Antibody Fv designs against cytidine deaminase from Bacillota

Target: MATTELIDLAVQASKNAYVPYSHFPIGAVLVAKDGRVFTGVNVENASFGLTNCGERTAIFKAVSEGALDFEELIVYGETEKPISPCGACRQVMAEFFAEDLKVTLVAKDKSTVVMTVKELLPYSFTDLT

Starting heavy (HC) and light (LC) chains, each numbered sequentially: VH: EVQLVESGGGLVQPGGSLRLSCAASGYISLLSVLNWVRQAPGKGLEWVGMIFEYSLTIRYNQKFKDRFTISVDKSKNTLYLQMNSLRAEDTAVYYCARMEKIEPSPFKSYWGQGTLVTVSS VL: DIQMTQSPSSLSASVGDRVTITCRASKTIFSNLAWYQQKPGKAPKLLIYSASNLESGVPSRFSGSGSGTDFTLTISSLQPEDFATYYCQQYFSTPWTFGQGTKVEIK

Folding the sequences together gives this model.
Amino acid sequence: MATTELIDLAVQASKNAYVPYSHFPIGAVLVAKDGRVFTGVNVENASFGLTNCGERTAIFKAVSEGALDFEELIVYGETEKPISPCGACRQVMAEFFAEDLKVTLVAKDKSTVVMTVKELLPYSFTDLT
Amino acid sequence: EVQLVESGGGLVQPGGSLRLSCAASGYISLLSVLNWVRQAPGKGLEWVGMIFEYSLTIRYNQKFKDRFTISVDKSKNTLYLQMNSLRAEDTAVYYCARMEKIEPSPFKSYWGQGTLVTVSS
Amino acid sequence: DIQMTQSPSSLSASVGDRVTITCRASKTIFSNLAWYQQKPGKAPKLLIYSASNLESGVPSRFSGSGSGTDFTLTISSLQPEDFATYYCQQYFSTPWTFGQGTKVEIK
Repeated sequence: MATTELIDLAVQASKNAYVPYSHFPIGAVLVAKDGRVFTGVNVENASFGLTNCGERTAIFKAVSEGALDFEELIVYGETEKPISPCGACRQVMAEFFAEDLKVTLVAKDKSTVVMTVKELLPYSFTDLT
Repeated sequence: EVQLVESGGGLVQPGGSLRLSCAASGYISLLSVLNWVRQAPGKGLEWVGMIFEYSLTIRYNQKFKDRFTISVDKSKNTLYLQMNSLRAEDTAVYYCARMEKIEPSPFKSYWGQGTLVTVSS
Repeated sequence: DIQMTQSPSSLSASVGDRVTITCRASKTIFSNLAWYQQKPGKAPKLLIYSASNLESGVPSRFSGSGSGTDFTLTISSLQPEDFATYYCQQYFSTPWTFGQGTKVEIK
């Protein structure tokens, strides 16, 4: 289970989201096994296909700084039920995360659902051969 | 204000064992990384290993991996270093250090004052 | 493992001098570098993090620069209290390694 500290960090991160179109901020917290902690927020675009989700923002920051070994991802959204990651974010998780890595999905009331990467994207496409 | 106090140092014969403790007080993030760093007399700082308490991930400097064990007691907020098969070259001041790399926050590093271990016959 | 090499191993300088200490990483660490000051009998004190950012309470005569593999600590006008040993540390990947240290002596 994600700690209150990690959930609160995701909530605080979400306040920096760029969401002029949806008005729906997402905050993500990515924990590396060596103790580095990365945040990400959704950054929207008028061309919606160019929008970058909070999850992907955190992952790309971490990878760009050489963190490749992860413990947990927390995703907060101001939603009635715990937020559901989009398909693109699930594919990016499958690229960089172990199948058993836990993703904690957090609603506005801070209720949670915990899913593994495998549960989020079963039988995923991760090998280009 | 974070305070770290090492204890358990002392004189020990070669081949002996010693357990160092580091008690923490004040508010400390559960996301801090707990480190042991040593310094032999007149020498530089040498990283011994760490535990990331949140994930229970432990990593060692490979030169100590077989002889030294890092653990925590969460109920006492205390970090331990178990040192076995001690050698003269293990004589050093042993520091505990808590380090935090939580983006976008500044990197933080909190150090105790160290405890001296002397390995001598 | 990432090796950190400091230069010089020691130096002597006068009060008011500009002092420069370098640190080289064996692999890129981006900007994941800290500088510490250590006085005899004391624990290391963090001076600079992220290669160039001053820790709170550190005098402005200290500055850091560099990224990637080559880093520099500069003391713009050496003061008597700056007699110490200085260490760089990478915190990019474990093991988090230190340079061997640079002893700064006041003439």

All structures here are modeled, and every binding effect is a prediction drawn from them, not a measurement.

Would you keep the HC S29L and Y54D design or drop it?

Result: Drop it; predicted binding suffers badly, and no reliable pose emerges. Leucine cannot repeat HC Ser29's hydrogen bond to target Glu5. HC Tyr54 lay against target Thr3 and Leu6 and hydrogen-bonded to Glu72, which aspartate might repel.

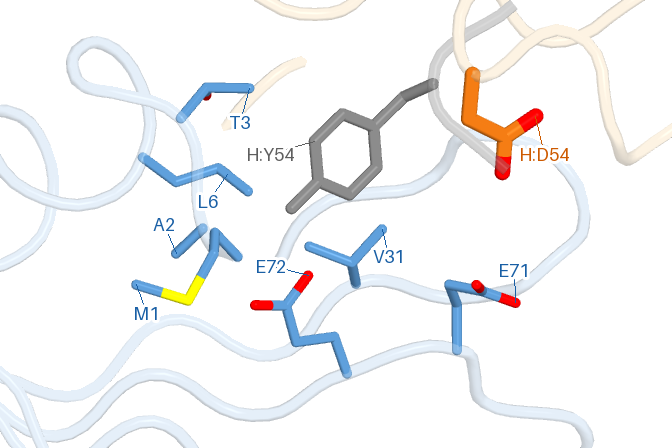
HC Y54D overlaid on the earlier pose near target Thr3, Leu6 and Glu72, with old side chains gray, new orange and target blue. In every panel, a dashed line is a polar contact in that particular model; some don't hold up in repeat predictions, and the text doesn't count them.

How do HC F52L and K101E affect complex formation?

Result: It is predicted to be strongly disfavored, with no dependable pose. HC Phe52 covered target Val31, Lys33 and Gly35, while HC Lys101 touched Arg36 and paired backbones with Val37. Either the lost ring or the reversed charge could be responsible.

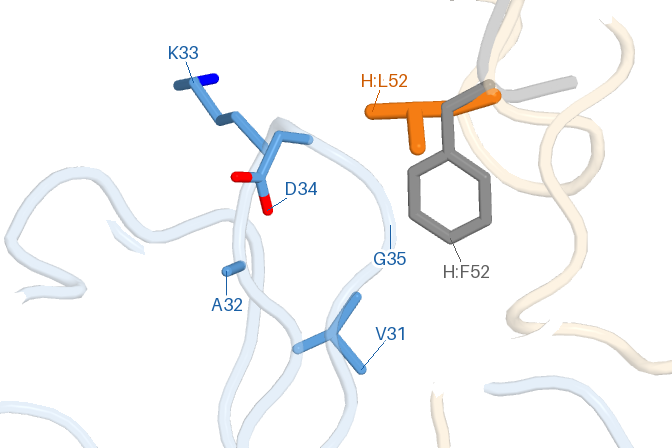
HC F52L overlaid on the earlier pose near target Val31, Lys33 and Gly35.

HC L30V, V33K and F52Y: keep, cut, or indifferent?

Result: Cut; modeled binding worsens greatly, and placement is uncertain. HC Leu30's backbone bonded to target Glu5, while HC Val33 and Phe52 met Gly35. A long lysine or an added hydroxyl may crowd that close approach.

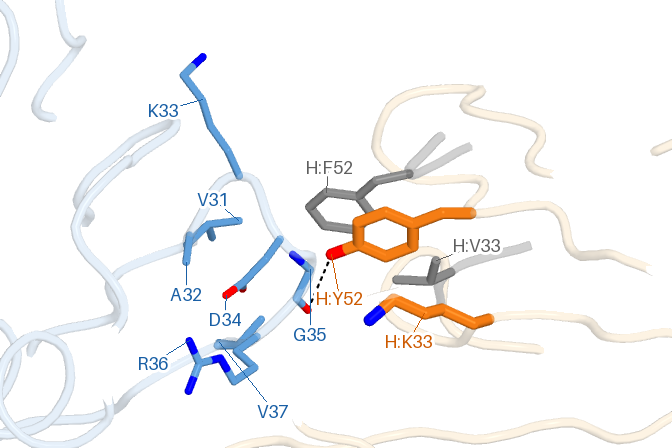
HC F52Y and V33K near target Val31 through Val37.

Would you keep or drop HC K101N and E103D with LC F92N?

Result: Keep it; predicted binding improves, and this becomes the current lead. In CDR-H3, Asp103 retains the backbone bond to target Val37, the Phe38 contact and the Lys61 salt bridge. The shorter acid also hydrogen-bonds to Thr39 and no longer sits close to negative Glu65, plausibly a better fit.

HC Asn101 preserves lysine's contacts without placing a positive charge beside target Arg36. LC Asn92 keeps its backbone bond to Arg36 but loses contact with Glu65, whose backbone now bonds to LC Asn32. LC Phe30 gains target Ser64 and Gly66. No mutation can be credited alone.

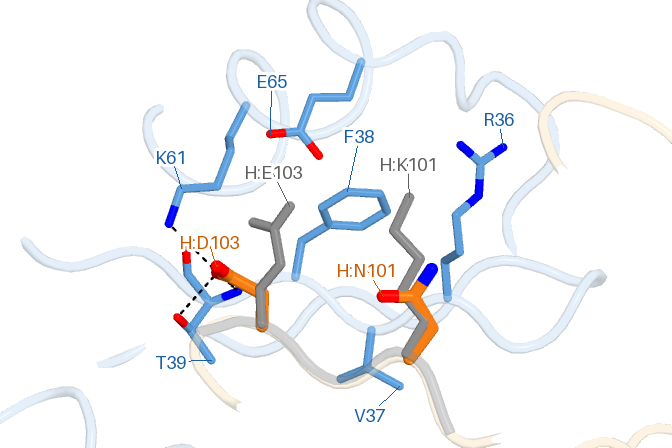
HC E103D and K101N near target Arg36, Thr39, Lys61 and Glu65.

What do HC I102V and LC Y91L do to complex formation?

Result: It is predicted to be favored, so both enter the current lead. HC Val102 keeps isoleucine's hydrophobic contacts with target Leu9 and Val37, and LC Leu91, like tyrosine, only grazes Arg36. HC Met50 and LC Trp96 gain contact with target Asp34, so the smaller side chains may let their neighbors settle closer.

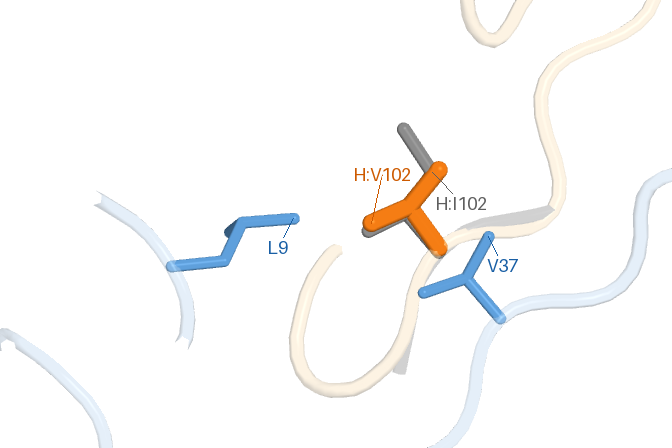
HC I102V beside target Leu9 and Val37.

What is your call on HC L31Y and D103S?

Result: Cut; predicted binding falls sharply, without a trustworthy pose. HC Leu31 rested against target Glu5 and Leu6, on a helix where tyrosine may be too bulky. Serine cannot reproduce HC Asp103's salt bridge to target Lys61.

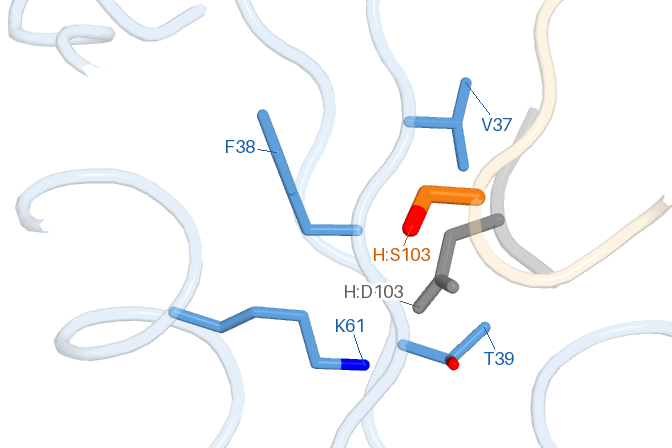
HC D103S near target Thr39 and Lys61.

Keep or drop HC L30I and N101S with LC F30I?

Result: Drop it; predicted binding suffers. HC residue 30 shifts from target Met1 and Ala2 to Glu5. HC Ser101 keeps the Val37 backbone pairing and bonds to Gly35's backbone, but loses Arg36. LC Ile30 reaches only Glu65, whereas the broader phenylalanine also covered Ser64 and Gly66.

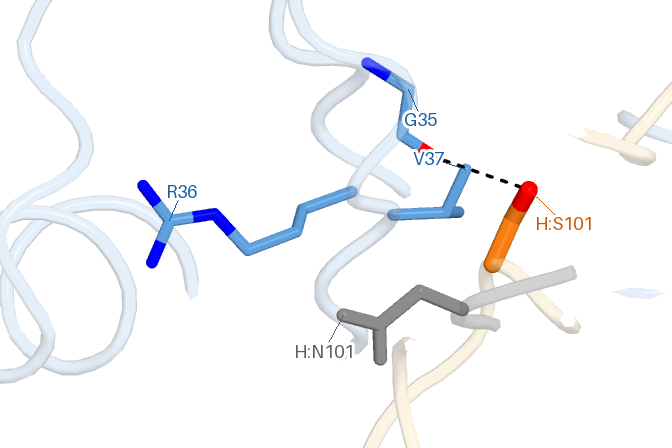
HC N101S beside target Gly35, Arg36 and Val37.

Predict the effect of HC S32A and V33T on complex formation.

Result: It is predicted to be favored, and both join the current lead. Neither serine nor alanine at HC position 32 makes steady target contact. HC Val33 lay against target Gly35, while the similarly sized, more polar threonine just brushes Asp34 and Gly35. These contacts do not explain the gain.

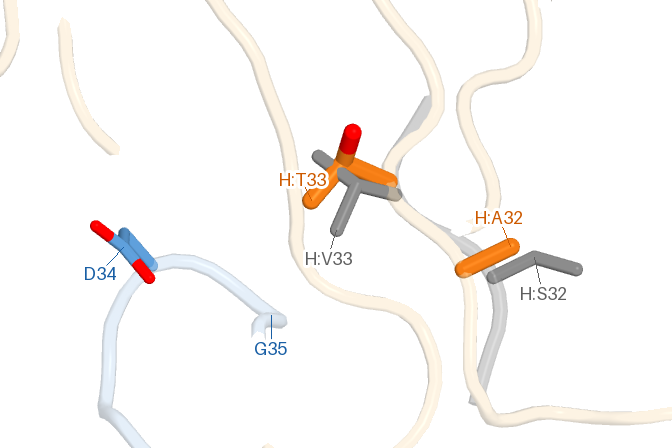
HC V33T and S32A near target Asp34 and Gly35.

HC S29R and L31A with LC W96Y: keep, cut, or indifferent?

Result: Cut; modeled binding is far weaker, and no pose is credible. HC Ser29 and Leu31 held the target helix at Glu5 and Leu6, and LC Trp96 touched Asp34. Alanine and tyrosine offer less contact surface, which may contribute.

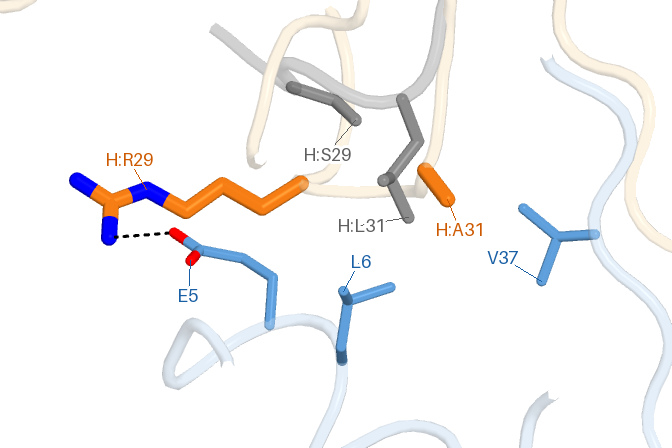
HC L31A and S29R near target Glu5 and Leu6.

Would you keep the HC S55P and R59W design?

Result: Drop it; predicted binding suffers heavily. In CDR-H2, Pro55 still touches target Glu71. HC Trp59 leans on target Lys33 and bonds to its backbone, but forfeits arginine's salt bridge to Asp69. That loss, or proline constraining the loop, could explain the decline.

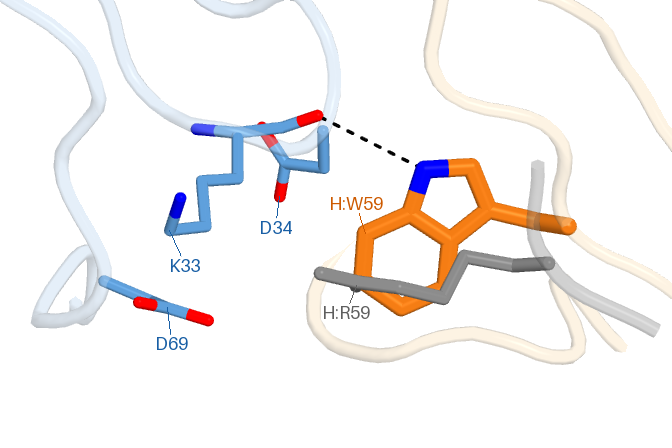
HC R59W near target Lys33 and Asp69.

How does complex formation respond to HC N101Y and D103I with LC N92R?

Result: It is predicted to be strongly disfavored. HC Tyr101 and LC Arg92 preserve their predecessors' contacts, though the arginine brings positive charge near target Arg36. Nonpolar HC Ile103 keeps Val37 and Phe38 but loses the Thr39 and Lys61 bonds, a likely cost. LC Phe30 also loses target Gly66.

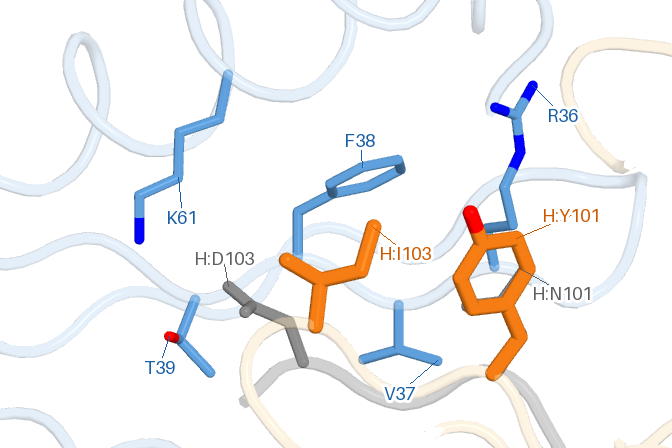
HC D103I and N101Y near target Arg36, Thr39 and Lys61.

What is your call on HC Y54N with LC F30I?

Result: Cut; predicted binding worsens. HC Asn54 only skims target Thr3, Leu6 and Glu72, losing tyrosine's hydrogen bond to Glu72. LC Ile30 again gives up target Ser64 and Gly66. Both sites seem to benefit from an aromatic ring's reach.

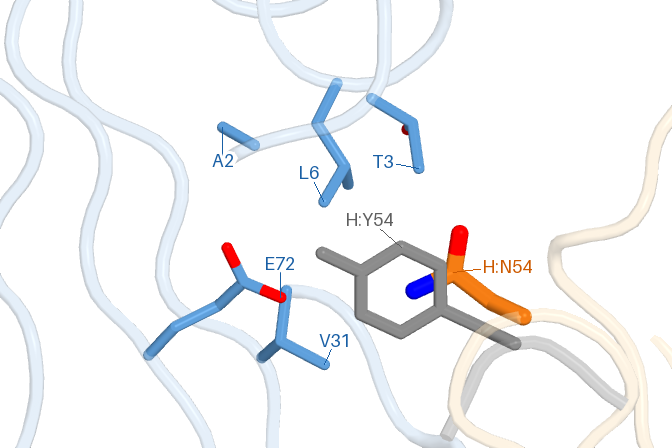
HC Y54N near target Thr3, Leu6 and Glu72.

Keep or drop HC N101H, V102M and D103Q?

Result: Drop it; predicted binding suffers. HC His101 keeps asparagine's contacts, and HC Met102 reaches target Leu9 as well as Val37. Neutral HC Gln103 trades the Thr39 bonds and Lys61 salt bridge for a hydrogen bond to Glu65, probably a poor exchange.

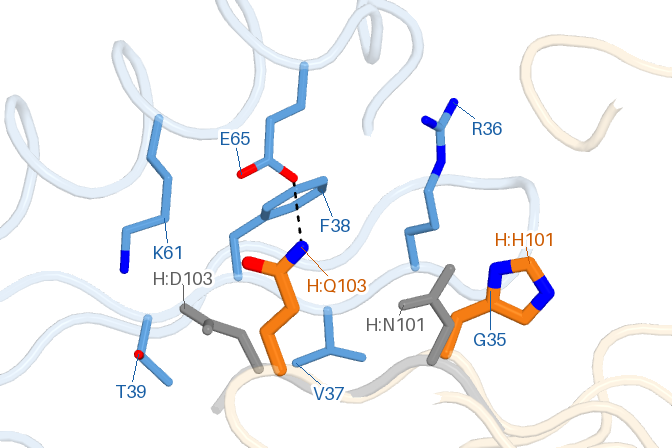
HC D103Q and N101H near target Arg36, Thr39, Lys61 and Glu65.

Predict the effect of HC S29R and L31V on complex formation.

Result: It is predicted to be strongly disfavored. HC Val31 still meets target Glu5 and Leu6, but HC Arg29 loses serine's bond to Glu5 and finds no stable partner, despite its complementary charge. HC Tyr54 also loses its packing against target Glu72.

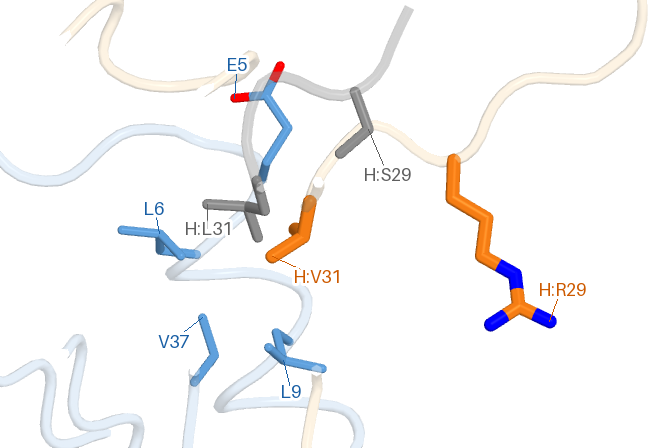
HC L31V and S29R near target Glu5 and Leu6.

HC T33R, F52W and D103W: keep, cut, or indifferent?

Result: Cut; predicted binding worsens greatly, with no reliable placement. Larger side chains at HC positions 33 and 52 may not fit around target Gly35, and HC Trp103 lacks the charge that paired with target Lys61.

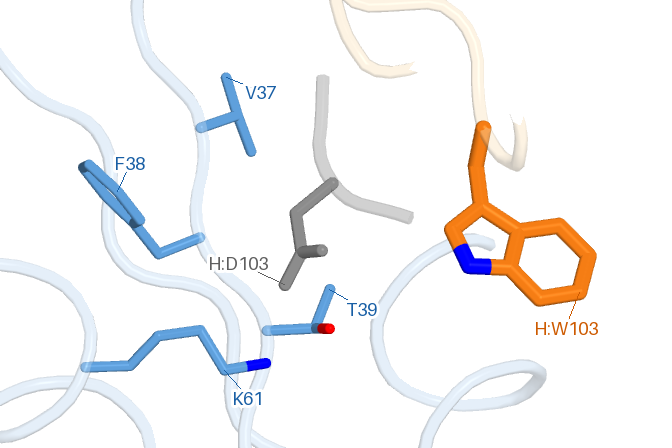
HC D103W overlaid on the earlier pose near target Phe38, Thr39 and Lys61.

Would you keep or drop HC S55E and N101G?

Result: Drop it; predicted binding suffers badly. HC Glu55 still touches target Glu71 but puts negative charge beside both Glu71 and Glu72, probably causing repulsion. HC Gly101 keeps the Val37 backbone pairing and loses Arg36. New contacts from HC Val102 to target Leu9 and LC Asn32 to Arg36 do not compensate.

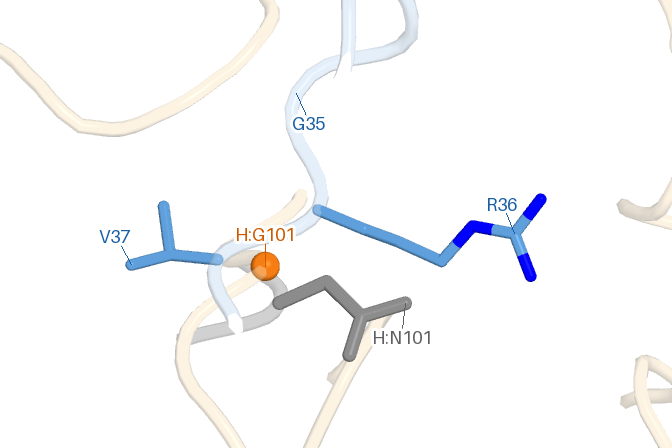
HC N101G beside target Arg36 and Val37.

What do HC F52Y and D103P with LC N32L do to complex formation?

Result: It is predicted to be strongly disfavored, and the pose is unresolved. Tyrosine adds a hydroxyl where HC Phe52 met target Val31 and Gly35. HC Pro103 lacks both aspartate's charge and a backbone NH for strand pairing. Leucine cannot repeat LC Asn32's side-chain hydrogen bonding near target Glu65.

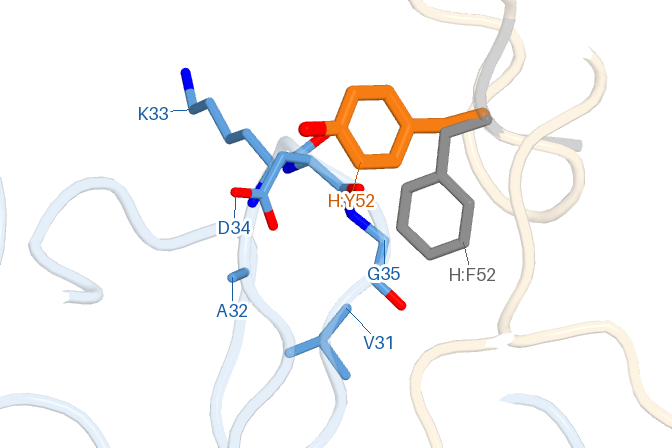
HC F52Y overlaid on the earlier pose near target Val31 and Gly35.

The best design carries HC S32A, V33T, K101N, I102V and E103D with LC Y91L and F92N. It is predicted to bind far better than the start, through a confidently modeled interface.

Final sequences: VH: EVQLVESGGGLVQPGGSLRLSCAASGYISLLATLNWVRQAPGKGLEWVGMIFEYSLTIRYNQKFKDRFTISVDKSKNTLYLQMNSLRAEDTAVYYCARMENVDPSPFKSYWGQGTLVTVSS VL: DIQMTQSPSSLSASVGDRVTITCRASKTIFSNLAWYQQKPGKAPKLLIYSASNLESGVPSRFSGSGSGTDFTLTISSLQPEDFATYYCQQLNSTPWTFGQGTKVEIK

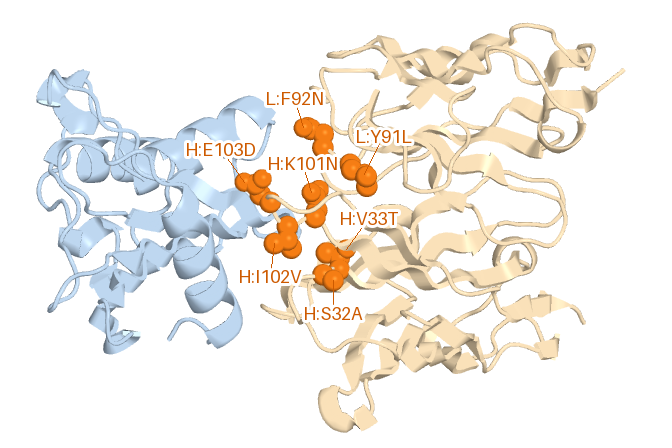
The final complex, with target pale blue, binder pale orange and side chains changed from the start as orange spheres.

What does this target want from a binder? The predictions favor CDR-H3 pairing backbones with target Val37, using neutral HC Asn101 beside Arg36, compact hydrophobic HC Val102, and a short acid, HC Asp103, for Thr39 and Lys61. They favor small, polar HC Ser29 and aliphatic HC Leu31 on the Glu5 helix, and positive HC Arg59 opposite target Asp69. Aromatic rings suit HC Phe52 at target Val31 and Gly35, HC Tyr54 at Leu6 and Glu72, and LC Phe30 across Ser64 to Gly66. LC Asn32 and Asn92 add hydrogen bonds to target Glu65 and Arg36.

The models argue against acids near target Glu71 and Glu72, bulk at HC position 33, shrinking those rings, and giving up either salt bridge. Because mutations were tested in groups, each preference remains an inference.